# A three-helix minibinder against a YolD-like protein

The starting design is a 67-residue minibinder that lays its second and third helices against a YolD-like family protein from a Bacillota bacterium. Every structure and outcome here comes from computer prediction, and none has been measured in the lab.

Target sequence: MRERGMLKWAPYKSLEQQADYLARMEYERNKIPRPRMSEDKAEEINEILSNYKGETIIAKYWHDGYIYTIHGKIKEISSIYKYIKIEEIEIPFAKLTNLDYEN

Starting binder sequence: SSELERLVAEFDRRVRRLKKPEVFDFIGAELYYEYAKAKETGKEEDIKIAIKYAKRYLRRVKESENQ

Folding the sequences together gives this model.
Amino acid sequence: MRERGMLKWAPYKSLEQQADYLARMEYERNKIPRPRMSEDKAEEINEILSNYKGETIIAKYWHDGYIYTIHGKIKEISSIYKYIKIEEIEIPFAKLTNLDYEN
Amino acid sequence: SSELERLVAEFDRRVRRLKKPEVFDFIGAELYYEYAKAKETGKEEDIKIAIKYAKRYLRRVKESENQ
Repeated sequence: MRERGMLKWAPYKSLEQQADYLARMEYERNKIPRPRMSEDKAEEINEILSNYKGETIIAKYWHDGYIYTIHGKIKEISSIYKYIKIEEIEIPFAKLTNLDYEN
Repeated sequence: SSELERLVAEFDRRVRRLKKPEVFDFIGAELYYEYAKAKETGKEEDIKIAIKYAKRYLRRVKESENQ
């Protein structure tokens, strides 16, 4: 009687902690290194940045093992600090993996 | 590899002499990434990739000098 009640309470907390642990393991397991960019894509990105006239773009970037996508106009291109800014996100050139015009 | 070192040095020299070297900022960053990776790993495939990038980007800089 008492033993069964104690096991029920303890397994609930243990199972929740196991679920959190497994989720963190899956998150870490799914990380990828920064994808290698082709020369053709790098030149295309360079052309977009060098000739930027305020177009809406689709940007992909790598951060801590994952690829993210952001849409918008580039608010800032810093040649000195080597980044672009879209909305409130600063994307270093080294993390940028793709740019395309939205249309 | 001595070919890789020579190509990257040539890229740097030519870009520095341009009126607007900043137009090569992004592909310069990509070349340096591949160069650093090749130096870190020492793997033949990484060195070959870095040389391929260096040759491609050096050609692009030379075309810019002529236009």

On binder helix 2, F26 sits in a largely hydrophobic patch formed by the target's M37, A42, I45, N46, L49, F93 and L96. Farther along, binder E30 and E34 pair with the target's loop arginines, R34 and R36. Helix 3 also reaches that loop, and its K52, R56 and R60 face the acidic target residues E39, D40, E43 and E47.

Each new design is made from the running best, initially the starting design, and compared with it.

## Helix 2 and its neighbors

The first design changes V to D at position 23, and predicted affinity decreases sharply. Binder V23 hydrogen bonds through its backbone to target N46 and S50, but with aspartate the binder cannot be placed with confidence. Aspartate keeps the same backbone groups, so the trouble probably lies in putting a charge where a small hydrophobic side chain sits.

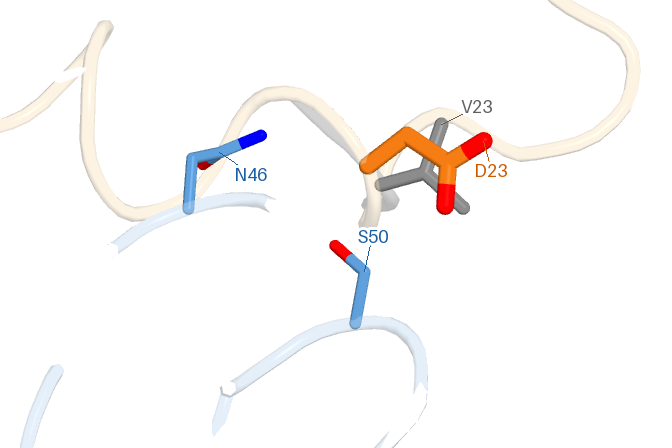
V to D at binder position 23 beside target N46 and S50, with the old side chain gray, the new one orange and target residues blue. Only one of the repeated predictions is pictured each time, with dashes for its possible hydrogen bonds; the description keeps to bonds found in a majority of the models.

Combining F to W at position 24 with Y to V at position 53 gives a design that ranks lower. Binder F24 only grazes target N46, and tryptophan grazes target E39 instead. Binder Y53 lies against target S38 and E39 and hydrogen bonds to the backbone of M37, whereas valine makes no lasting contact. The binder also moves, gaining some packing but losing hydrogen bonds to target N46 and S79. Either substitution could be responsible.

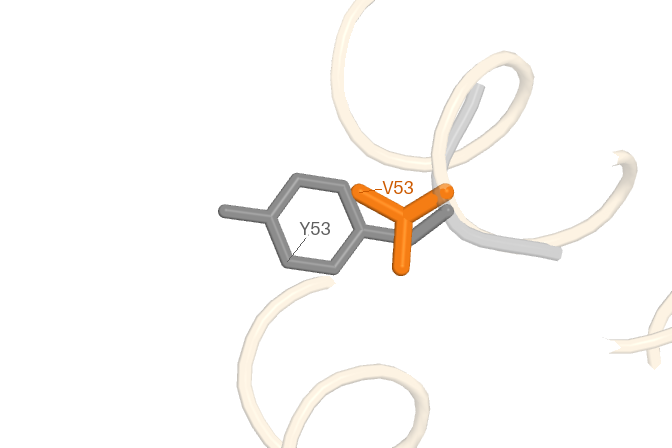
Y to V at binder position 53, with the old binder overlaid on the new pose and no target residue near enough to draw.

With G to T at position 28, predicted affinity increases, and this design becomes the running best. Neither residue has a steady contact with the target, yet binder Y53 and Y57 gain hydrogen bonds to the backbone of target E39. The effect appears indirect: replacing a flexible glycine may steady helix 2 or adjust how the helices sit together.

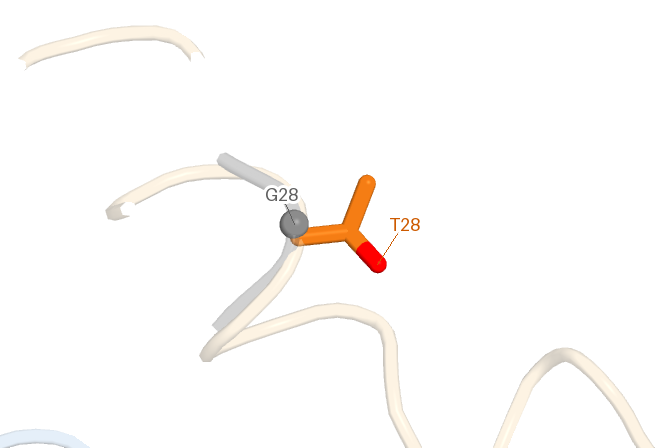
G to T at binder position 28, with no target residue near enough to draw.

## The charged surface opposite helix 3

Changing D to E at position 46 leaves predicted affinity about the same, and the running best stands. Both acids form a salt bridge with target R36, whose flexible side chain seems to accommodate either length. The hydrogen bonds from binder Y53 and Y57 to the backbone of target E39 disappear, suggesting that they count for little.

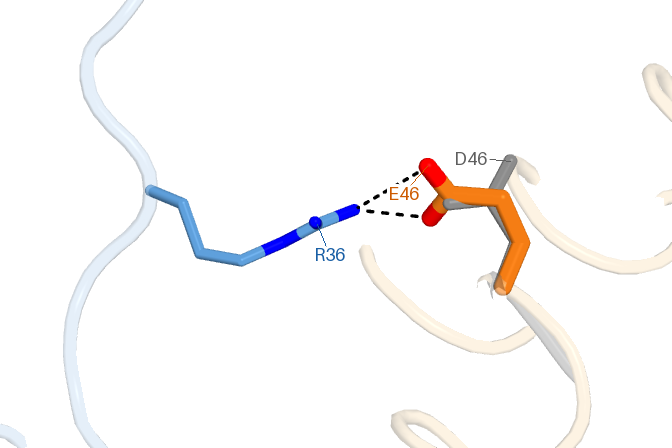
D to E at binder position 46, next to target R36.

The next design pairs E to A at position 30 with R to H at position 56. It ranks about level with the running best and is not carried forward. Alanine gives up a salt bridge to target R34 and packing against M37, retaining only a slight touch on A42. Histidine still rests against target E39, but a hydrogen bond to E43 replaces arginine's salt bridges to D40 and E43. The contacts do not explain why these losses cost so little.

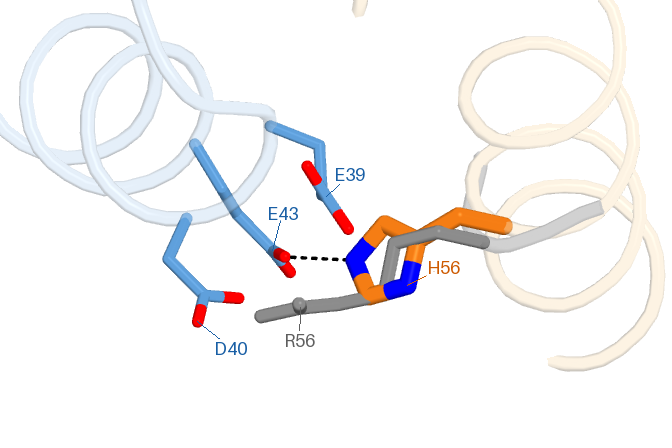
R to H at binder position 56, with target E39, D40 and E43.

Together, I to L at position 27 and Y to F at position 57 are computed to be favorable, and both enter the running best. Leucine keeps isoleucine's packing against target A42 and N46 and extends it to E43, although the backbone hydrogen bond to N46 is not seen in this model. Phenylalanine loses tyrosine's hydrogen bond to the backbone of target E39, but stays against that residue and also reaches A42. Some neighboring contacts drop away. Better hydrophobic cover around the small target A42 may be the gain, though neither substitution can be credited separately.

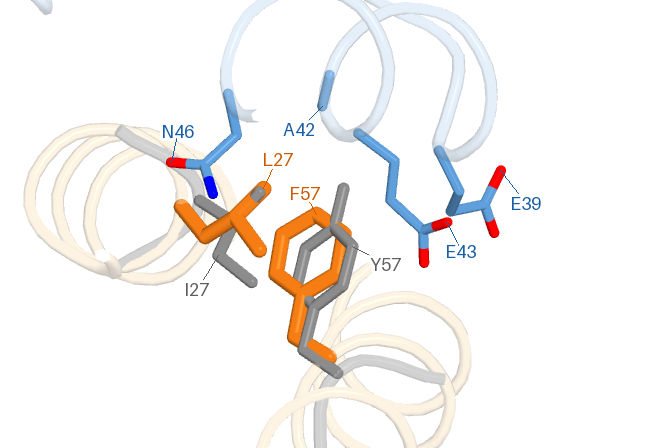
I to L at binder position 27 and Y to F at position 57, with target E39, A42, E43 and N46.

R to H at position 56, this time alone, ranks far lower. Histidine keeps the packing against target E39 and E43, but again trades the salt bridges to D40 and E43 for a hydrogen bond to E43. A shorter, mostly neutral side chain would seem less suited to this acidic surface. Yet the same trade passed without an overall penalty alongside alanine at binder position 30, before positions 27 and 57 changed, so its cost apparently depends on the rest of the binder.

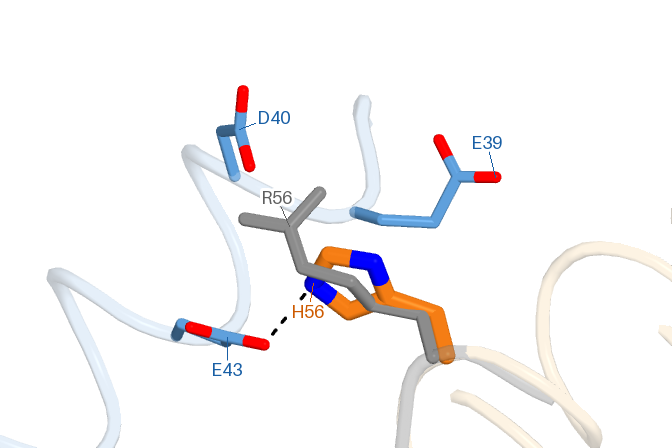
R to H at binder position 56, facing target E39, D40 and E43.

## In and around the hydrophobic patch

Predicted affinity falls steeply with F to S at position 26 and L to Y at position 27, and no reliable placement emerges. Binder F26 spans the target's hydrophobic patch, while L27 covers target A42, E43 and N46 beside it. Small, polar serine would leave the patch unfilled, and tyrosine may crowd the target helix. Their separate effects are unknown.

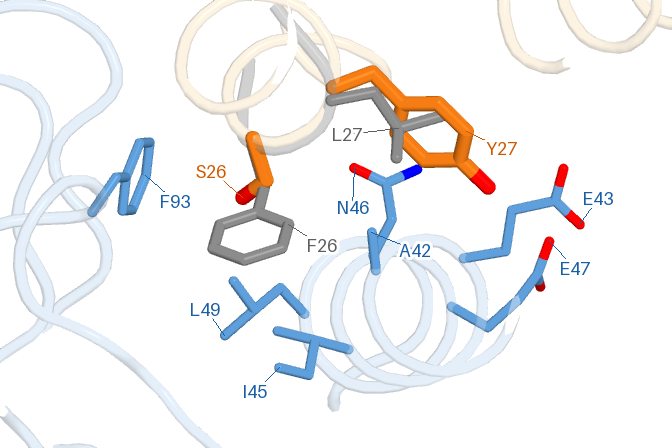
F to S at binder position 26 and L to Y at position 27, overlaid on the earlier pose with target A42, E43, I45, N46, E47, L49 and F93.

A design with D to V at position 25 and L to T at position 27 is computed to be strongly unfavorable. Its position on the target is too uncertain to read new contacts. In the running best, binder D25 hydrogen bonds to target S79 and rests against F93. Valine's side chain cannot make that bond, and threonine offers less hydrophobic surface than leucine. Both are also beta-branched, which could strain this stretch of helix.

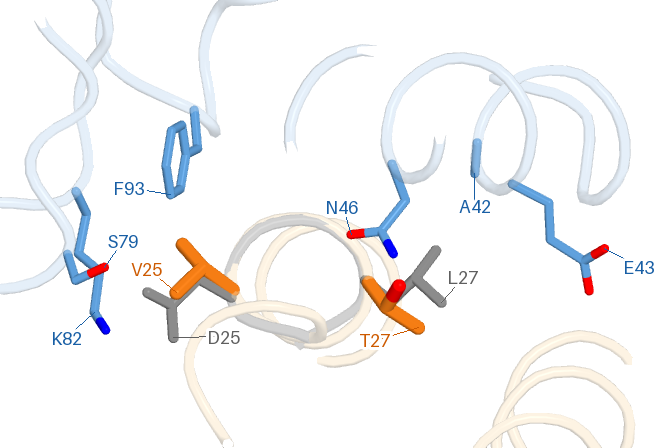
D to V at binder position 25 and L to T at position 27, overlaid on the earlier pose with target A42, E43, N46, S79, K82 and F93.

Substituting E to K at position 22 and R to P at position 60 brings a large decrease in predicted affinity, again without a trustworthy pose. Binder E22 only brushes target S79, but lysine would put positive charge near target K82. Proline cannot form the salt bridge from binder R60 to target E47 and is likely to disrupt helix 3. Either effect, or both, could account for the result.

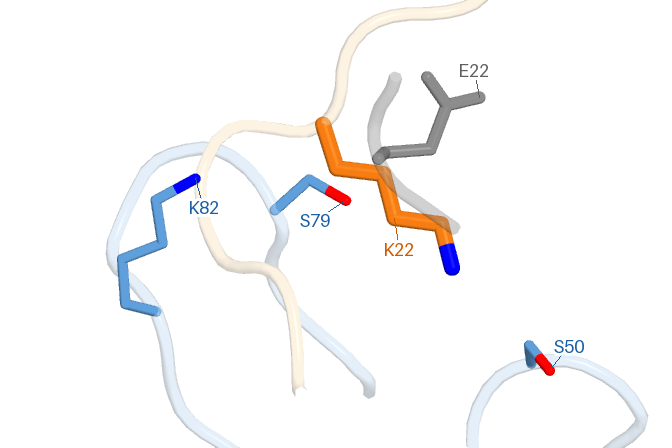
E to K at binder position 22, overlaid on the earlier pose with target S50, S79 and K82.

## Helix 3 and the far end of helix 2

Y to E at position 53 ranks higher and joins the running best. Glutamate keeps tyrosine's packing against target E39 but loses its hydrogen bond to the backbone of M37. The salt bridges from binder K52 to target E39 and from binder R60 to target E47 also go. The contacts do not explain the gain, especially with an acid now beside an acid. They do suggest that the tyrosine ring is dispensable here.

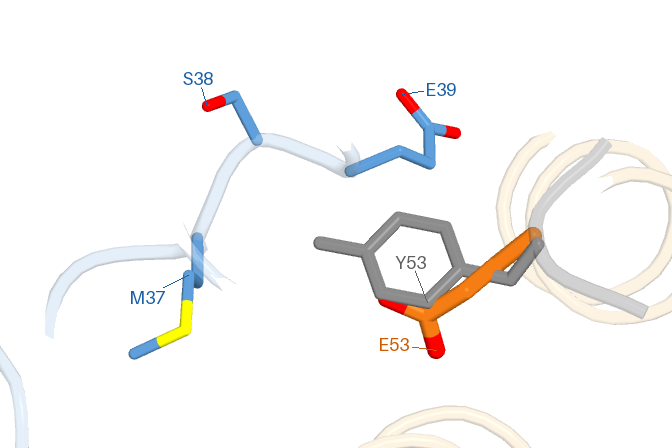
Y to E at binder position 53, with target M37, S38 and E39.

After R to P at position 56, predicted affinity drops greatly, and the binder has no dependable placement. Arginine lies along target E39 and E43 and forms salt bridges with D40 and E43. Proline removes both the charge and the backbone NH needed within a helix, so the damage may extend to the binder's fold.

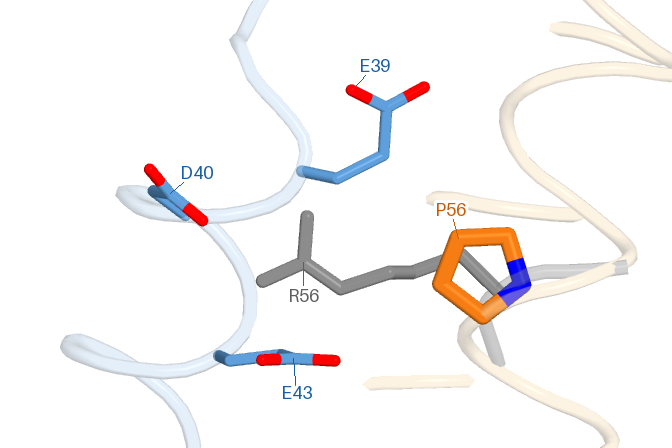
R to P at binder position 56, overlaid on the earlier pose with target E39, D40 and E43.

The substitution E to K at position 40 proves strongly unfavorable in the prediction. Neither side chain has a lasting contact with the target, but the binder settles differently. Its V23 and L27 lose backbone hydrogen bonds to target N46, L27 moves from target E43 to E39, and D25 gains a salt bridge to target K82. The charge reversal may act through the binder's own structure or its overall attraction to the target's basic loop, but direct contacts give no answer.

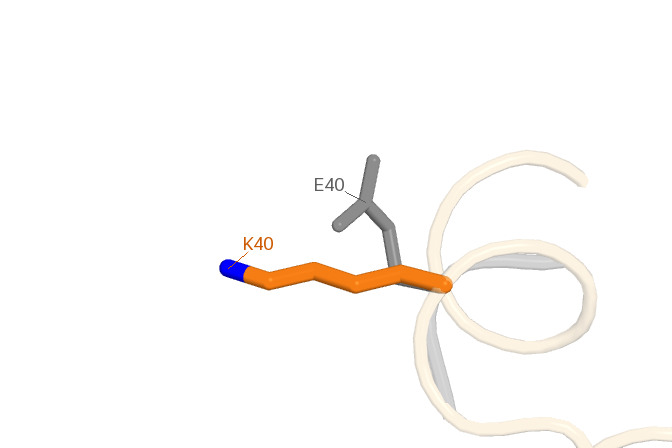
E to K at binder position 40, with the old binder overlaid on the new pose and no target residue near enough to draw.

R to K at position 60 makes little difference to predicted affinity, so arginine stays. In the running best it pairs with target E43, whereas lysine pairs with target E47. These acids lie a helical turn apart, and either appears to serve as a partner for a long, positive side chain.

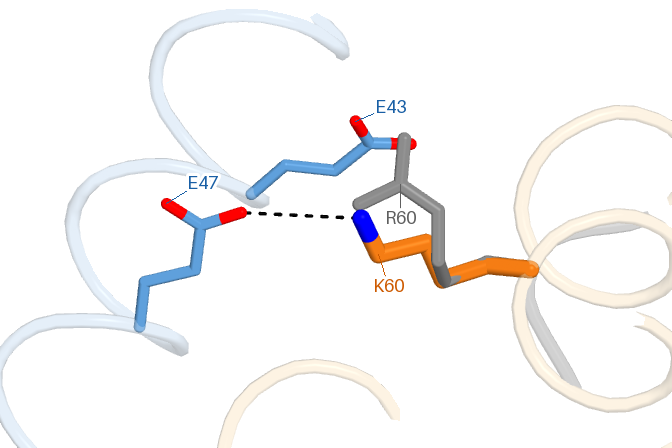
R to K at binder position 60, with target E43 and E47.

## Along the face of helix 2

A design carrying S to E at position 2 and V to D at position 23 ranks much lower. Position 2, on binder helix 1, has no steady target contact in either form. Aspartate hydrogen bonds to target N46, as valine's backbone does, while binder K52 loses its packing against target E39. These modest changes hardly explain the drop, but aspartate is the likelier cause, given its earlier result alone.

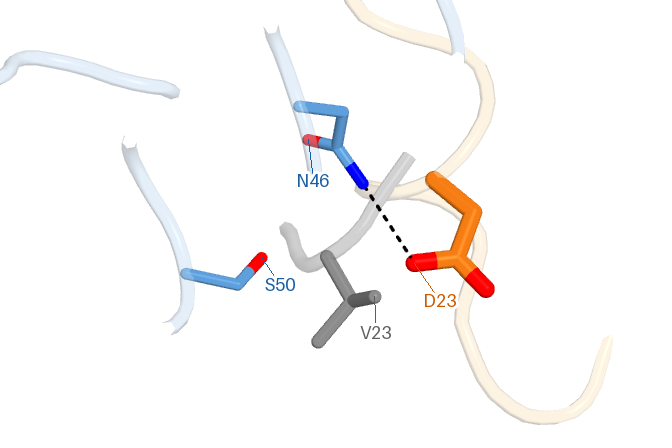
V to D at binder position 23, near target N46 and S50.

Reversing a charge with E to K at position 34 decreases predicted affinity by a wide margin. Glutamate rests against target R36 and forms a salt bridge with it. Lysine instead brings positive charge close to both R34 and R36 of the target, so attraction probably turns into repulsion.

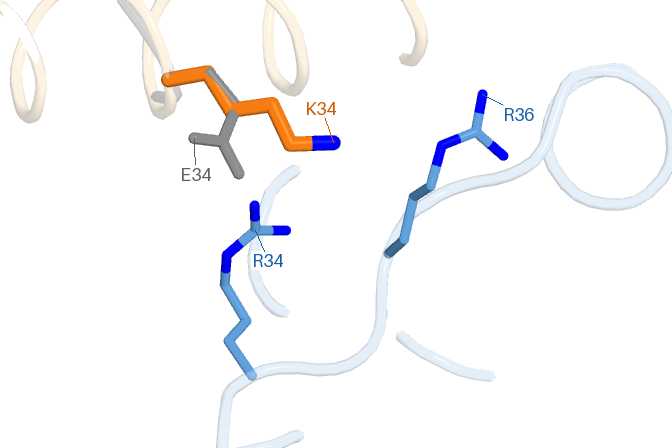
E to K at binder position 34, with the old binder overlaid on the new pose beside target R34 and R36.

F to A at position 26, together with A to N at position 29, is computed to be highly unfavorable, leaving the binder's placement uncertain. Alanine is hydrophobic but presumably too small to fill the space of the phenylalanine ring. Binder A29 sits against target F93, where a larger, polar asparagine may also fit poorly.

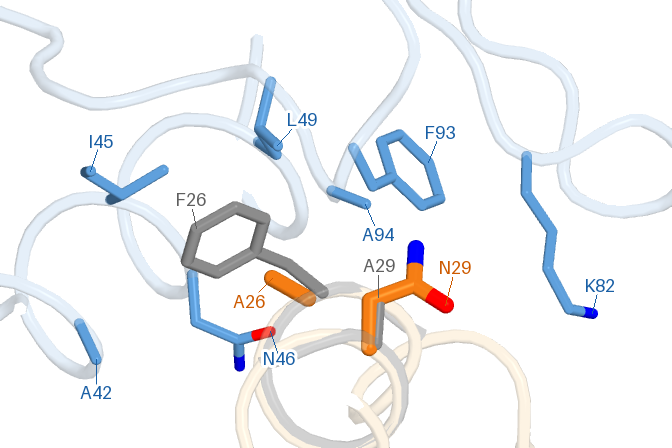
F to A at binder position 26 and A to N at position 29, overlaid on the earlier pose with target A42, I45, N46, L49, K82, F93 and A94.

With F to D at position 26 and Y to D at position 33, the design ranks far below the running best and yields no credible pose. Aspartate at 26 would put a charge into the hydrophobic patch. At 33 it could in principle pair with target R34, but it removes the ring that lies against that arginine. The two effects cannot be separated.

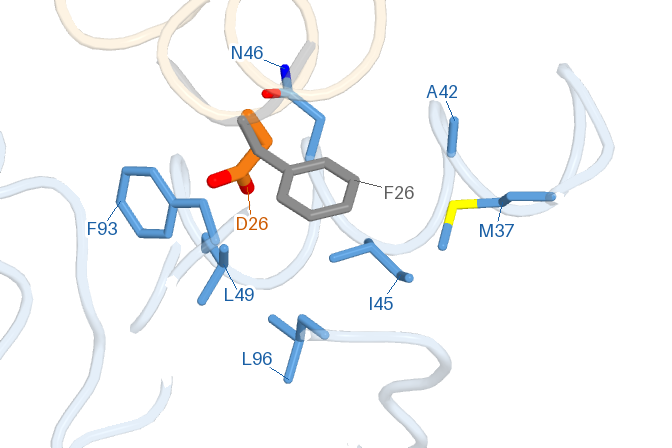
F to D at binder position 26, overlaid on the earlier pose with target M37, A42, I45, N46, L49, F93 and L96.

## The complex as a whole

The best design overall carries I to L at position 27, G to T at position 28, Y to E at position 53 and Y to F at position 57. It ranks far higher than the starting design, and its interface is predicted with confidence.

Final binder sequence: SSELERLVAEFDRRVRRLKKPEVFDFLTAELYYEYAKAKETGKEEDIKIAIKEAKRFLRRVKESENQ

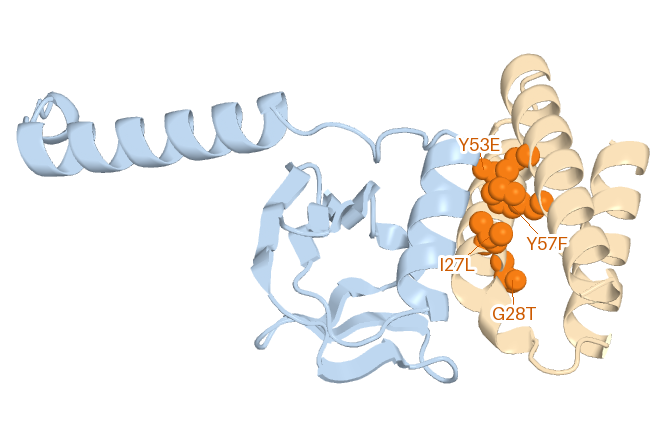
The whole final complex, with the target pale blue, the binder pale orange and side chains that differ from the start as orange spheres.

## What this target wants from a binder

The predictions favor a large hydrophobic side chain at binder position 26, filling the patch around target I45, L49, F93 and L96. Every design that replaces this phenylalanine ranks far lower, although each carries a second substitution. Around it, the favored arrangement has valine at binder position 23, aspartate at 25 reaching target S79, alanine at 29 against target F93, and leucine at 27 with phenylalanine at 57 over target A42. Away from direct contact, threonine is preferred to glycine at binder position 28.

The charged surfaces are predicted to prefer complementary partners. Target R36 suits glutamate at binder position 34 and either acid at 46. The target's acidic helix suits arginine at binder position 56 and arginine or lysine at 60. Glutamate at binder position 53 is a favored exception that the contacts leave unexplained.

The predictions argue against aspartate at binder position 23, lysine at 34 or 40, small or charged residues at 26, and proline in helix 3. Histidine at 56 is a risk that appears to depend on the surrounding sequence.